The target, a toxin from Lactobacillaceae or possibly one domain of it, poses a problem of mixed chemistry. Its site sets leucines and a proline among histidines, lysines and acidic side chains, so a binder must cover nonpolar surface without leaving nearby polar groups short of partners.

The target sequence is: MICMYAYEKLASEYPNININYHHKMPHHLAGLYLGDGDILLNPSVSNTKMYETLQEEIAHYDTTVGDIVTKDTIDSRKQEHRARSLAMTRAVSLDKLIYCHNHGLWELDEIADYCNVDVEYLTDAINNYRVKRGLTFAYKGYRFDLRKNVKIEKI

The starting design, an 80-residue helical minibinder, is: MTELEKMKAHARREALKAMKARYAAFMSLSVEEQKQTIDFLKSAHANTTKEKLKAQLQVAIDFVEKVLVDSKAERKRRGE

The two are predicted to dock like this:
């Protein structure tokens, strides 16, 4: 059966990650990376929150697995920043932003809904692009202008 | 000291920094939230027969229990 929710589809893409769903998890604990590909995930939070949380925990897996060999990848603040940045880029991809622009999804809540994230998370993802790519940049024939809001133009 | 020994020493220091960051995050929770986390982790630990997962959960329990002890001591020092 095809997955109904974004978090289910995401989980199916990582068969080597063991997701343990626990309905009795406290609401303040949406997820927890246990190491070695093992993740706790709280299905009692919203489906949007589950997707956001799973993206972040997978990003922890990716950055932790990749850093055992080099000392630059073990800085705890760098590791958390990398995981957060990777999660936001995966959840709010430039391709999805282009899709929203081209399909009349122009309000922040409409974009956030399409990306399966909360508006606050979307805002953070946009700020992450400002830091990593700058206030204006080109991607796949579009110019992004992030100085005030997300403005996209076909070049 | 060999290059491998230097890499292991660095990895250990960075792992300690990661633990400190996670410690601070749990320390920012209320005492009630810390207790709820512990209660959940203990329940998950008791309900699994998978030896690896059980060991991982025990490590998480020990960590949050230390946070709770430290949180209570800090509040006592502040007169709370």
């Amino acid at each position: 059966m095809i997955c109904m929710y974004a978090y289910e589809k995401l989980a199916s893409e990582y068969p080597n990650i063991n997701i343990n769903y626990h309905h009795k998890m406290p609401h303040h604990l949406a997820g927890l990376y246990l190491g070695d590909g093992d993740i706790l995930l709280n299905p009692s939070v919203s489906n949007t929150k589950m997707y956001e949380t799973l993206q972040e925990e997978i990003a922890h897996y990716d950055t932790t697995v990749g850093d055992i060999v080099t000392k630059d990848t073990i800085d705890s603040r760098k590791q958390e920043h990398r995981a957060r940045s990777l999660a936001m880029t995966r959840a709010v991809s430039l391709d999805k932003l282009i899709y929203c622009h081209n399909h009349g999804l122009w309000e922040l809540d409409e974009i956030a809904d399409y990306c399966n994230v909360d508006v606050e998370y979307l805002t953070d993802a946009i700020n992450n692009y400002r830091v990593k790519r700058g206030l204006t940049f080109a991607y796949k024939g579009y110019r992004f202008d992030l100085r005030k809001n997300v403005k996209i133009e076909k070049i | 000291m060999t290059e491998l020994e230097k890499m292991k020493a660095h990895a250990r220091r960075e792992a300690l920094k990661a633990m400190k960051a996670r410690y601070a995050a749990f320390m920012s929770l209320s005492v009630e939230e810390q207790k709820q986390t512990i209660d959940f982790l203990k329940s998950a630990h008791a309900n699994t027969t998978k030896e690896k997962l059980k060991a991982q959960l025990q490590v998480a329990i020990d960590f949050v229990e230390k946070v709770l002890v430290d949180s209570k001591a800090e509040r006592k020092r502040r007169g709370e």

All structures and changes in binding are computed predictions, and none has been checked by measurement. Each round mutates the current lead, initially the starting design.

Round 1 introduces K17N/A18V/F40E. In binder helix 1, K17 makes a backbone hydrogen bond with target S76, which A18 grazes. In helix 2, F40 sits against target H22, K24, M25, P26, L29 and L40. Predicted binding deteriorates, and the variant has no reliable pose. Placing a carboxylate in a largely nonpolar pocket is a likely cause, although the other mutations may contribute.

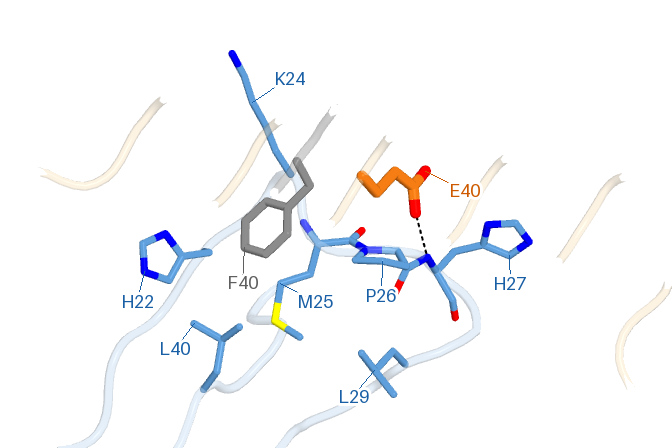
F40E beside target H22, M25, P26 and L29, with the old side chain gray, the new one orange and target residues blue. The close-ups each come from a single predicted structure, whose polar contacts are dashed; the text goes by what most predictions agree on, which may be fewer bonds.

Round 2 tests F26S/F40L, replacing the same pocket residue along with helix 1 residue F26, which brushes target L32. The pair renders the binder less potent in the prediction, and no dependable complex emerges. Leucine keeps position 40 nonpolar, so hydrophobicity alone may be insufficient there, but the loss of the F26 ring confounds the comparison.

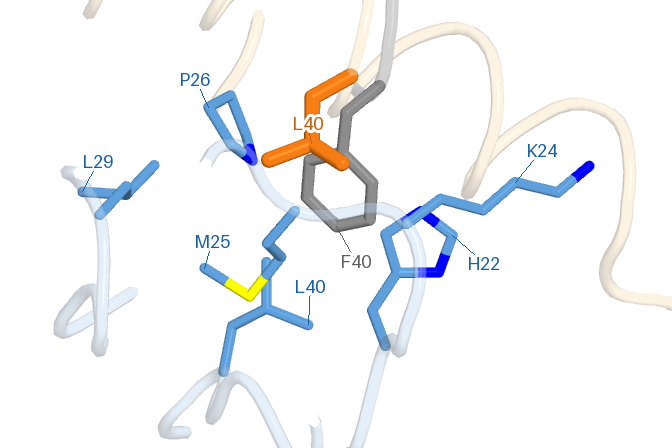
F40L with target H22, K24, M25, P26, L29 and L40.

Round 3 makes Q36E/A44L in helix 2, where Q36 rests on target P26 and A44 just reaches target H22. With these mutations, binding is expected to stay about the same, and they are not kept. E36 still meets target P26, and L44 contacts target H22 and L40. However, the pose shifts, separating binder F40 from target L40 and binder Q56 from target D38, so gains and losses may cancel.

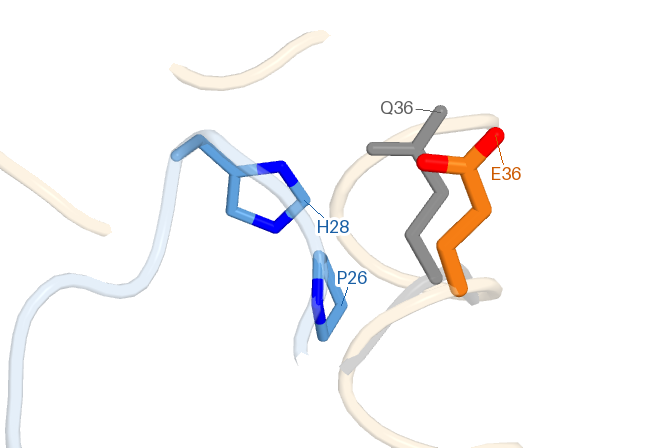
Q36E with target P26 and H28.

Round 4 combines F26H/F40M/L57I. Besides the two phenylalanines already described, it alters helix 3 residue L57, which lightly touches target L34 and L40. The modelled binder becomes less sticky and cannot be placed with confidence. Flexible methionine may be a poor substitute for a flat, rigid ring, though its effect is not isolated.

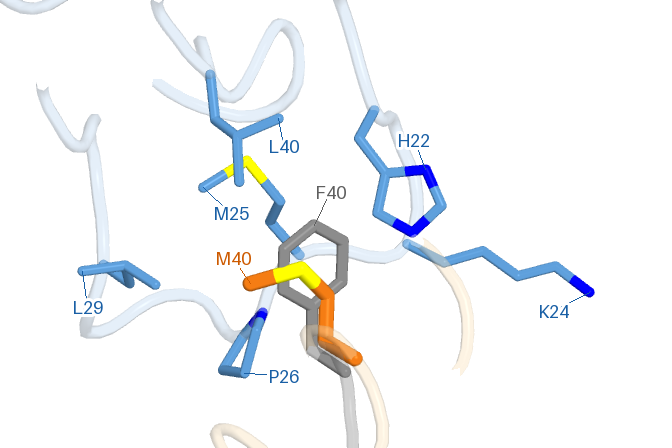
F40M among target H22, M25, P26, L29 and L40.

Round 5 tests H10Q alone, at a helix 1 position lying against target K71. By the prediction, the variant plausibly binds about as well as before, and the starting design remains the current lead. Q10 keeps the contact and adds a hydrogen bond to the target K71 backbone, while binder A21 meets target E80. The new bond may do little more than replace one to water.

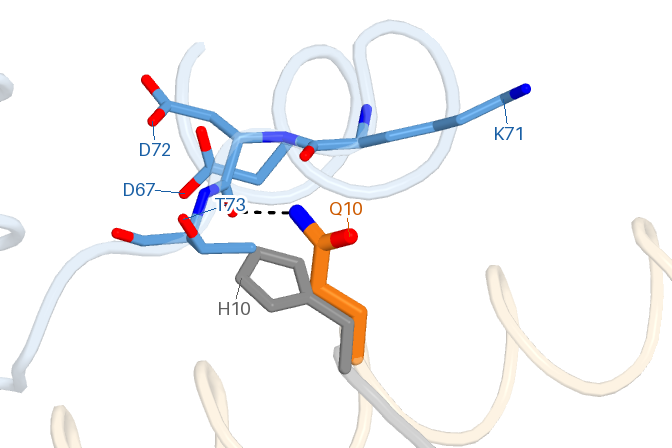
H10Q near target K71, D72 and T73, with the old binder laid onto the new pose.

Round 6 introduces L53I/D70E in helix 3. L53 makes marginal contact with target N20 and L34, and D70 has no persistent partner on the target. In predicted binding, the pair is a large improvement and becomes the current lead. I53 lies against target D38, while E70 still lacks a steady contact. The pose shifts, letting binder H10 hydrogen-bond to target D36 and binder E14 settle on target G35 and D36. The gain may come from this reseating of helix 1, but neither mutation can be credited alone.

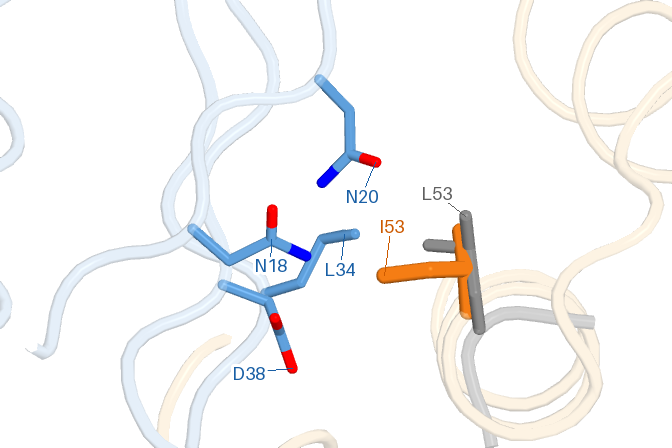
L53I with target N18, N20, L34 and D38.

Round 7 makes L41Y in helix 2, where the leucine only skims target L32 and L40. Computed binding deteriorates sharply, leaving no trustworthy pose. Tyrosine may bring its hydroxyl among these leucines, where it would shed water without finding a hydrogen-bond partner.

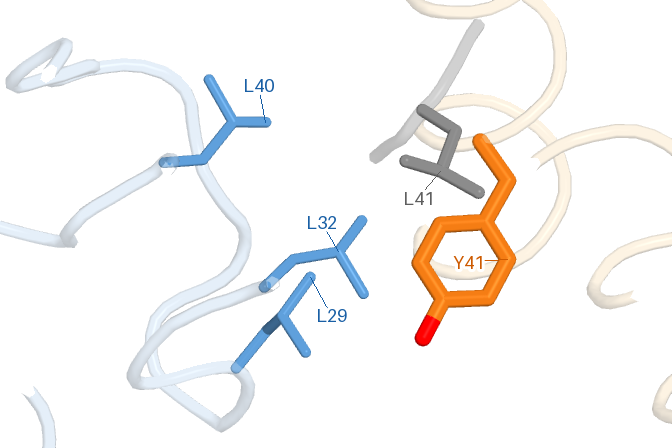
L41Y with target L29, L32 and L40.

Round 8 tests A21D/F40I. In the current lead, helix 1 residue A21 contacts target Q79 and makes a backbone hydrogen bond with target S76, while F40 occupies its pocket. The mutations render the binder far less potent in the model, with no credible bound arrangement. Aspartate could be repelled by nearby target E80, and branched isoleucine could fit the pocket poorly. Either might explain the loss.

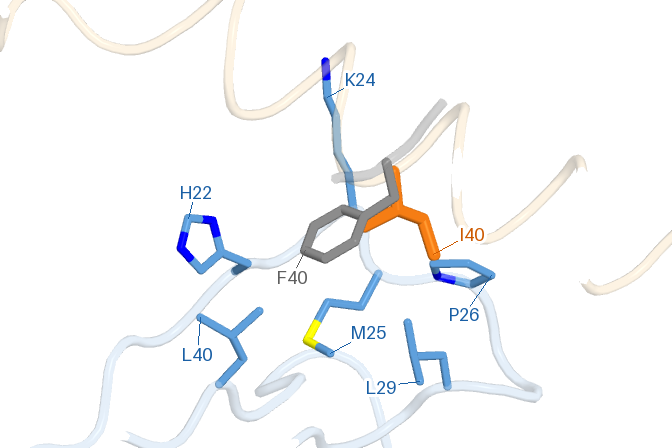
F40I near target H22, M25, P26 and L29, with the variant laid onto the earlier design's pose.

Round 9 introduces R22L/F40I. Here the pocket mutation accompanies replacement of helix 1 residue R22, which forms salt bridges with target E57 and E80 and leans on target H60. If both are made, binding is predicted to weaken greatly, and the pose becomes uncertain. Leucine cannot pair with the glutamates, but the cost of that cannot be separated from the cost of F40I.

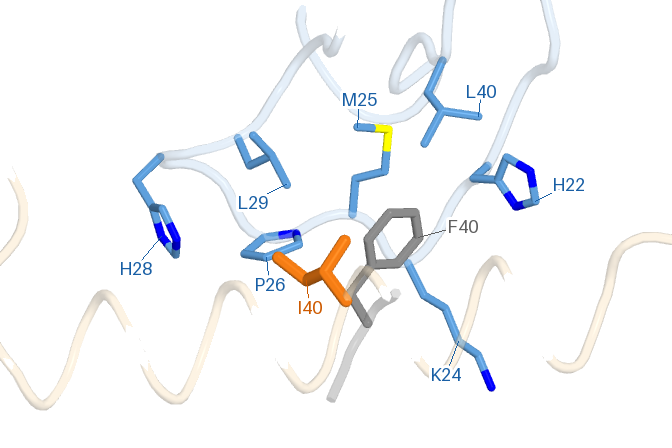
F40I near target P26, H28, L29 and L40, with the variant superimposed on the earlier design's pose.

Round 10 makes Q56A in helix 3. Q56 touches target L34 and D38 and hydrogen-bonds to both D38 and the target G35 backbone. The mutation makes the modelled binder stickier and is carried into the current lead. A56 retains the contact with target L34, and binder K17 gains one with target V69. The glutamine's hydrogen bonds may not have repaid the cost of desolvating and ordering its side chain, whereas a methyl group gives nonpolar contact and suits a helix.

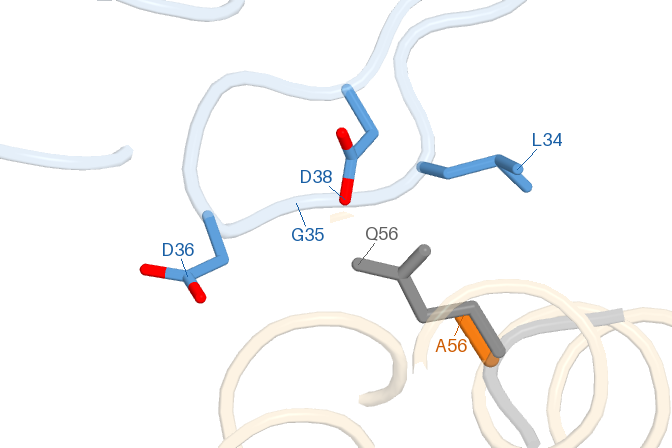
Q56A with target L34, G35, D36 and D38.

Round 11 combines K20R/Q36P/F40Y. Helix 1 residue K20 grazes target V69, T70 and S76, Q36 now rests on target H28, and F40 contacts target H22, K24, M25, P26 and L40. The calculation suggests that this variant binds far worse, and it yields no reliable pose. Proline probably distorts helix 2, and the pocket may not accommodate a hydroxyl, but the individual effects are unresolved.

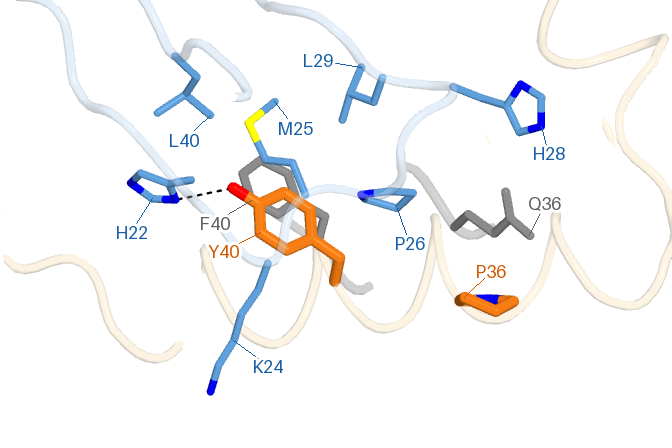
F40Y and Q36P with target H22, M25, P26, H28 and L40.

Round 12 tests L41H, again replacing the leucine at the edge of target L32 and L40. In predicted binding, this is a large step backward, and the binder cannot be confidently positioned. Together with L41Y, the result suggests that this nonpolar patch disfavors rings bearing polar atoms.

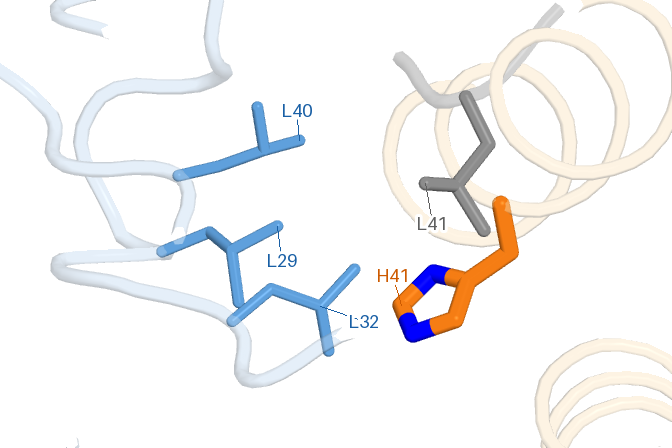
L41H with target L29, L32 and L40.

Round 13 introduces K17E/A25V/A56G. In helix 1, K17 touches target V69 and A25 touches target E80, while A56 lies on target L34. Modelled binding deteriorates severely. E17 and V25 have no lasting target contacts, and G56 scarcely reaches target L34. Binder H10 and E14 rearrange around target D36, with E14 gaining hydrogen bonds, but binder M19 leaves target L34 and binder A21 loses its bond to target S76. Charge reversal, added bulk and a helix loosened by glycine could each contribute.

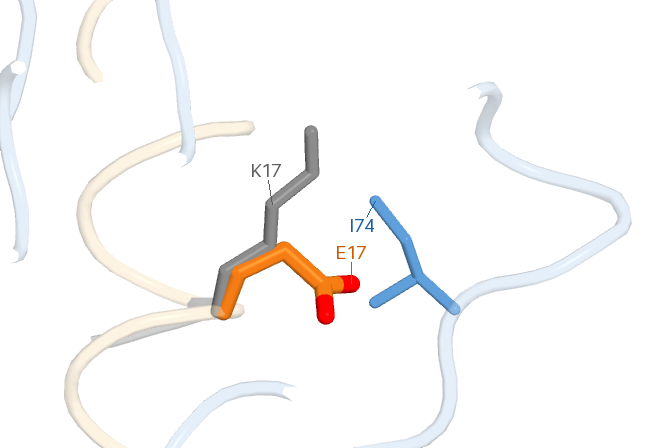
K17E and target I74, with the old binder laid onto the new pose.

Round 14 makes L29V/K50N in the binder's loops, where L29 contacts target H28 and K50 hydrogen-bonds to target N20. The pair leaves predicted potency essentially unchanged and is not retained. V29 preserves the histidine contact, while N50 has no stable partner. Binder F26 gains contact with target L32 as binder A25 loses target E80. The lysine's hydrogen bond therefore appears dispensable in this setting.

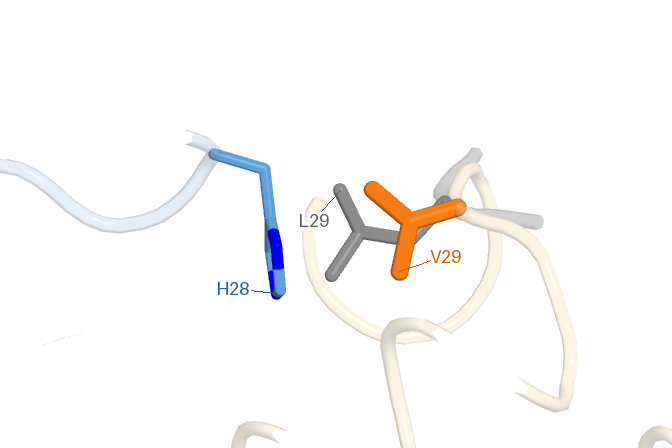
Binder mutation L29V with target H28.

Round 15 tests K20N/L41F/I53L. K20 lies loosely by target V69, T70 and S76, L41 skims target L32 and L40, and I53, which reverts to leucine, contacts target D38. With these mutations, binding is expected to improve, and the variant becomes the current lead. Binder N20 hydrogen-bonds to the target I68 backbone and touches target T70, F41 rests on target L29 and L32, and L53 meets target N20 and D38. Binder R22 gains contact with target L32 and binder Y23 with target K71 and D72, while binder K17 and M19 lose contacts. Phenylalanine plausibly reaches the leucine patch without the polar atoms of tyrosine or histidine, although the gain belongs to the three mutations jointly.

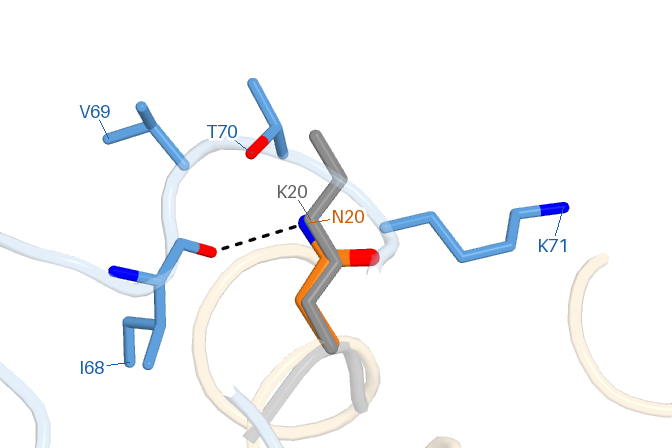
K20N with target I68, V69, T70 and K71.

Round 16 makes R22S. The arginine now bridges target E57 and E80, lies against target L32 and H60, and hydrogen-bonds to the target G31 backbone. The mutation renders the modelled binder far less sticky and is discarded. S22 only brushes target L32, S76 and E80. Binder A24 trades target T73 for R77, binder Y23 loses target D72, and binder E70 loses a salt bridge with target K71. Serine has neither the reach nor the charge of arginine, which probably explains the loss.

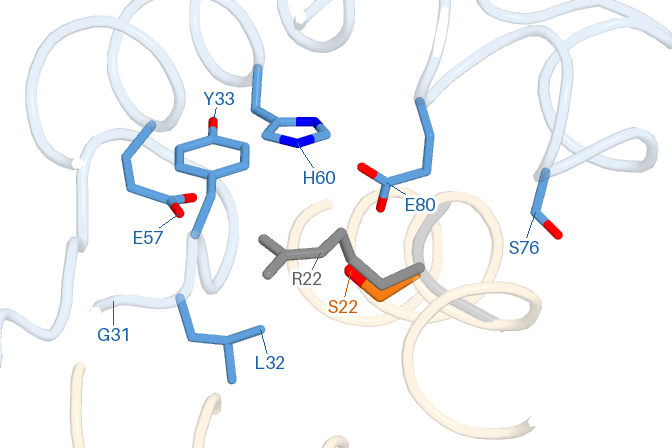
R22S with target G31, L32, E57, H60 and E80.

The best design comes from round 15 and is predicted to bind far better than the start. It carries K20N/L41F/Q56A/D70E, with position 53 back at leucine.

Its sequence is: MTELEKMKAHARREALKAMNARYAAFMSLSVEEQKQTIDFFKSAHANTTKEKLKAALQVAIDFVEKVLVESKAERKRRGE

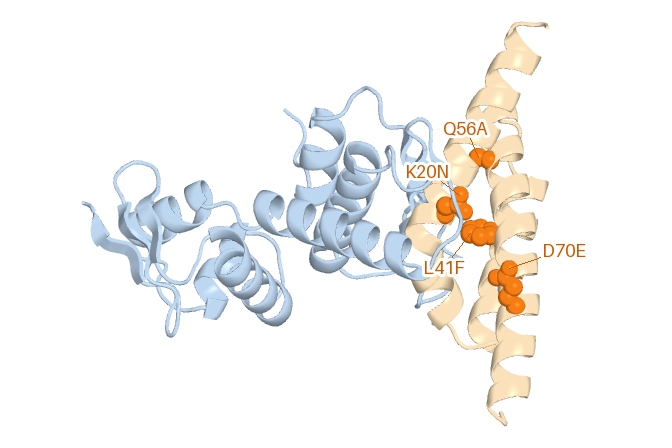
The whole final complex, with the target pale blue, the binder pale orange and side chains that differ from the start as orange spheres.

The predictions favor a binder that combines a long cationic side chain with nonpolar aromatic packing. Arginine at binder position 22 pairs with target E57 and E80, and a single mutation supports its importance. Phenylalanine at position 40 fills the pocket around target M25, P26, L29 and L40. Every variant replacing it fares worse, though each also carries other mutations. Position 41, facing the target's leucines, suits a wholly nonpolar residue, with phenylalanine in the best design, and position 56 favors alanine over glutamine against target L34.

Around this core, the modelled interface has binder N20 bonding to the target I68 backbone, binder H10 and K52 engaging target D36, and binder E33 and T37 holding target H28, although their separate contributions are not established. The predictions argue against polar rings at position 41 and short or uncharged replacements at position 22. Less directly, they disfavor proline or glycine in the contacting helices and acidic residues at positions 17 and 21. An extra hydrogen bond does not by itself improve predicted binding.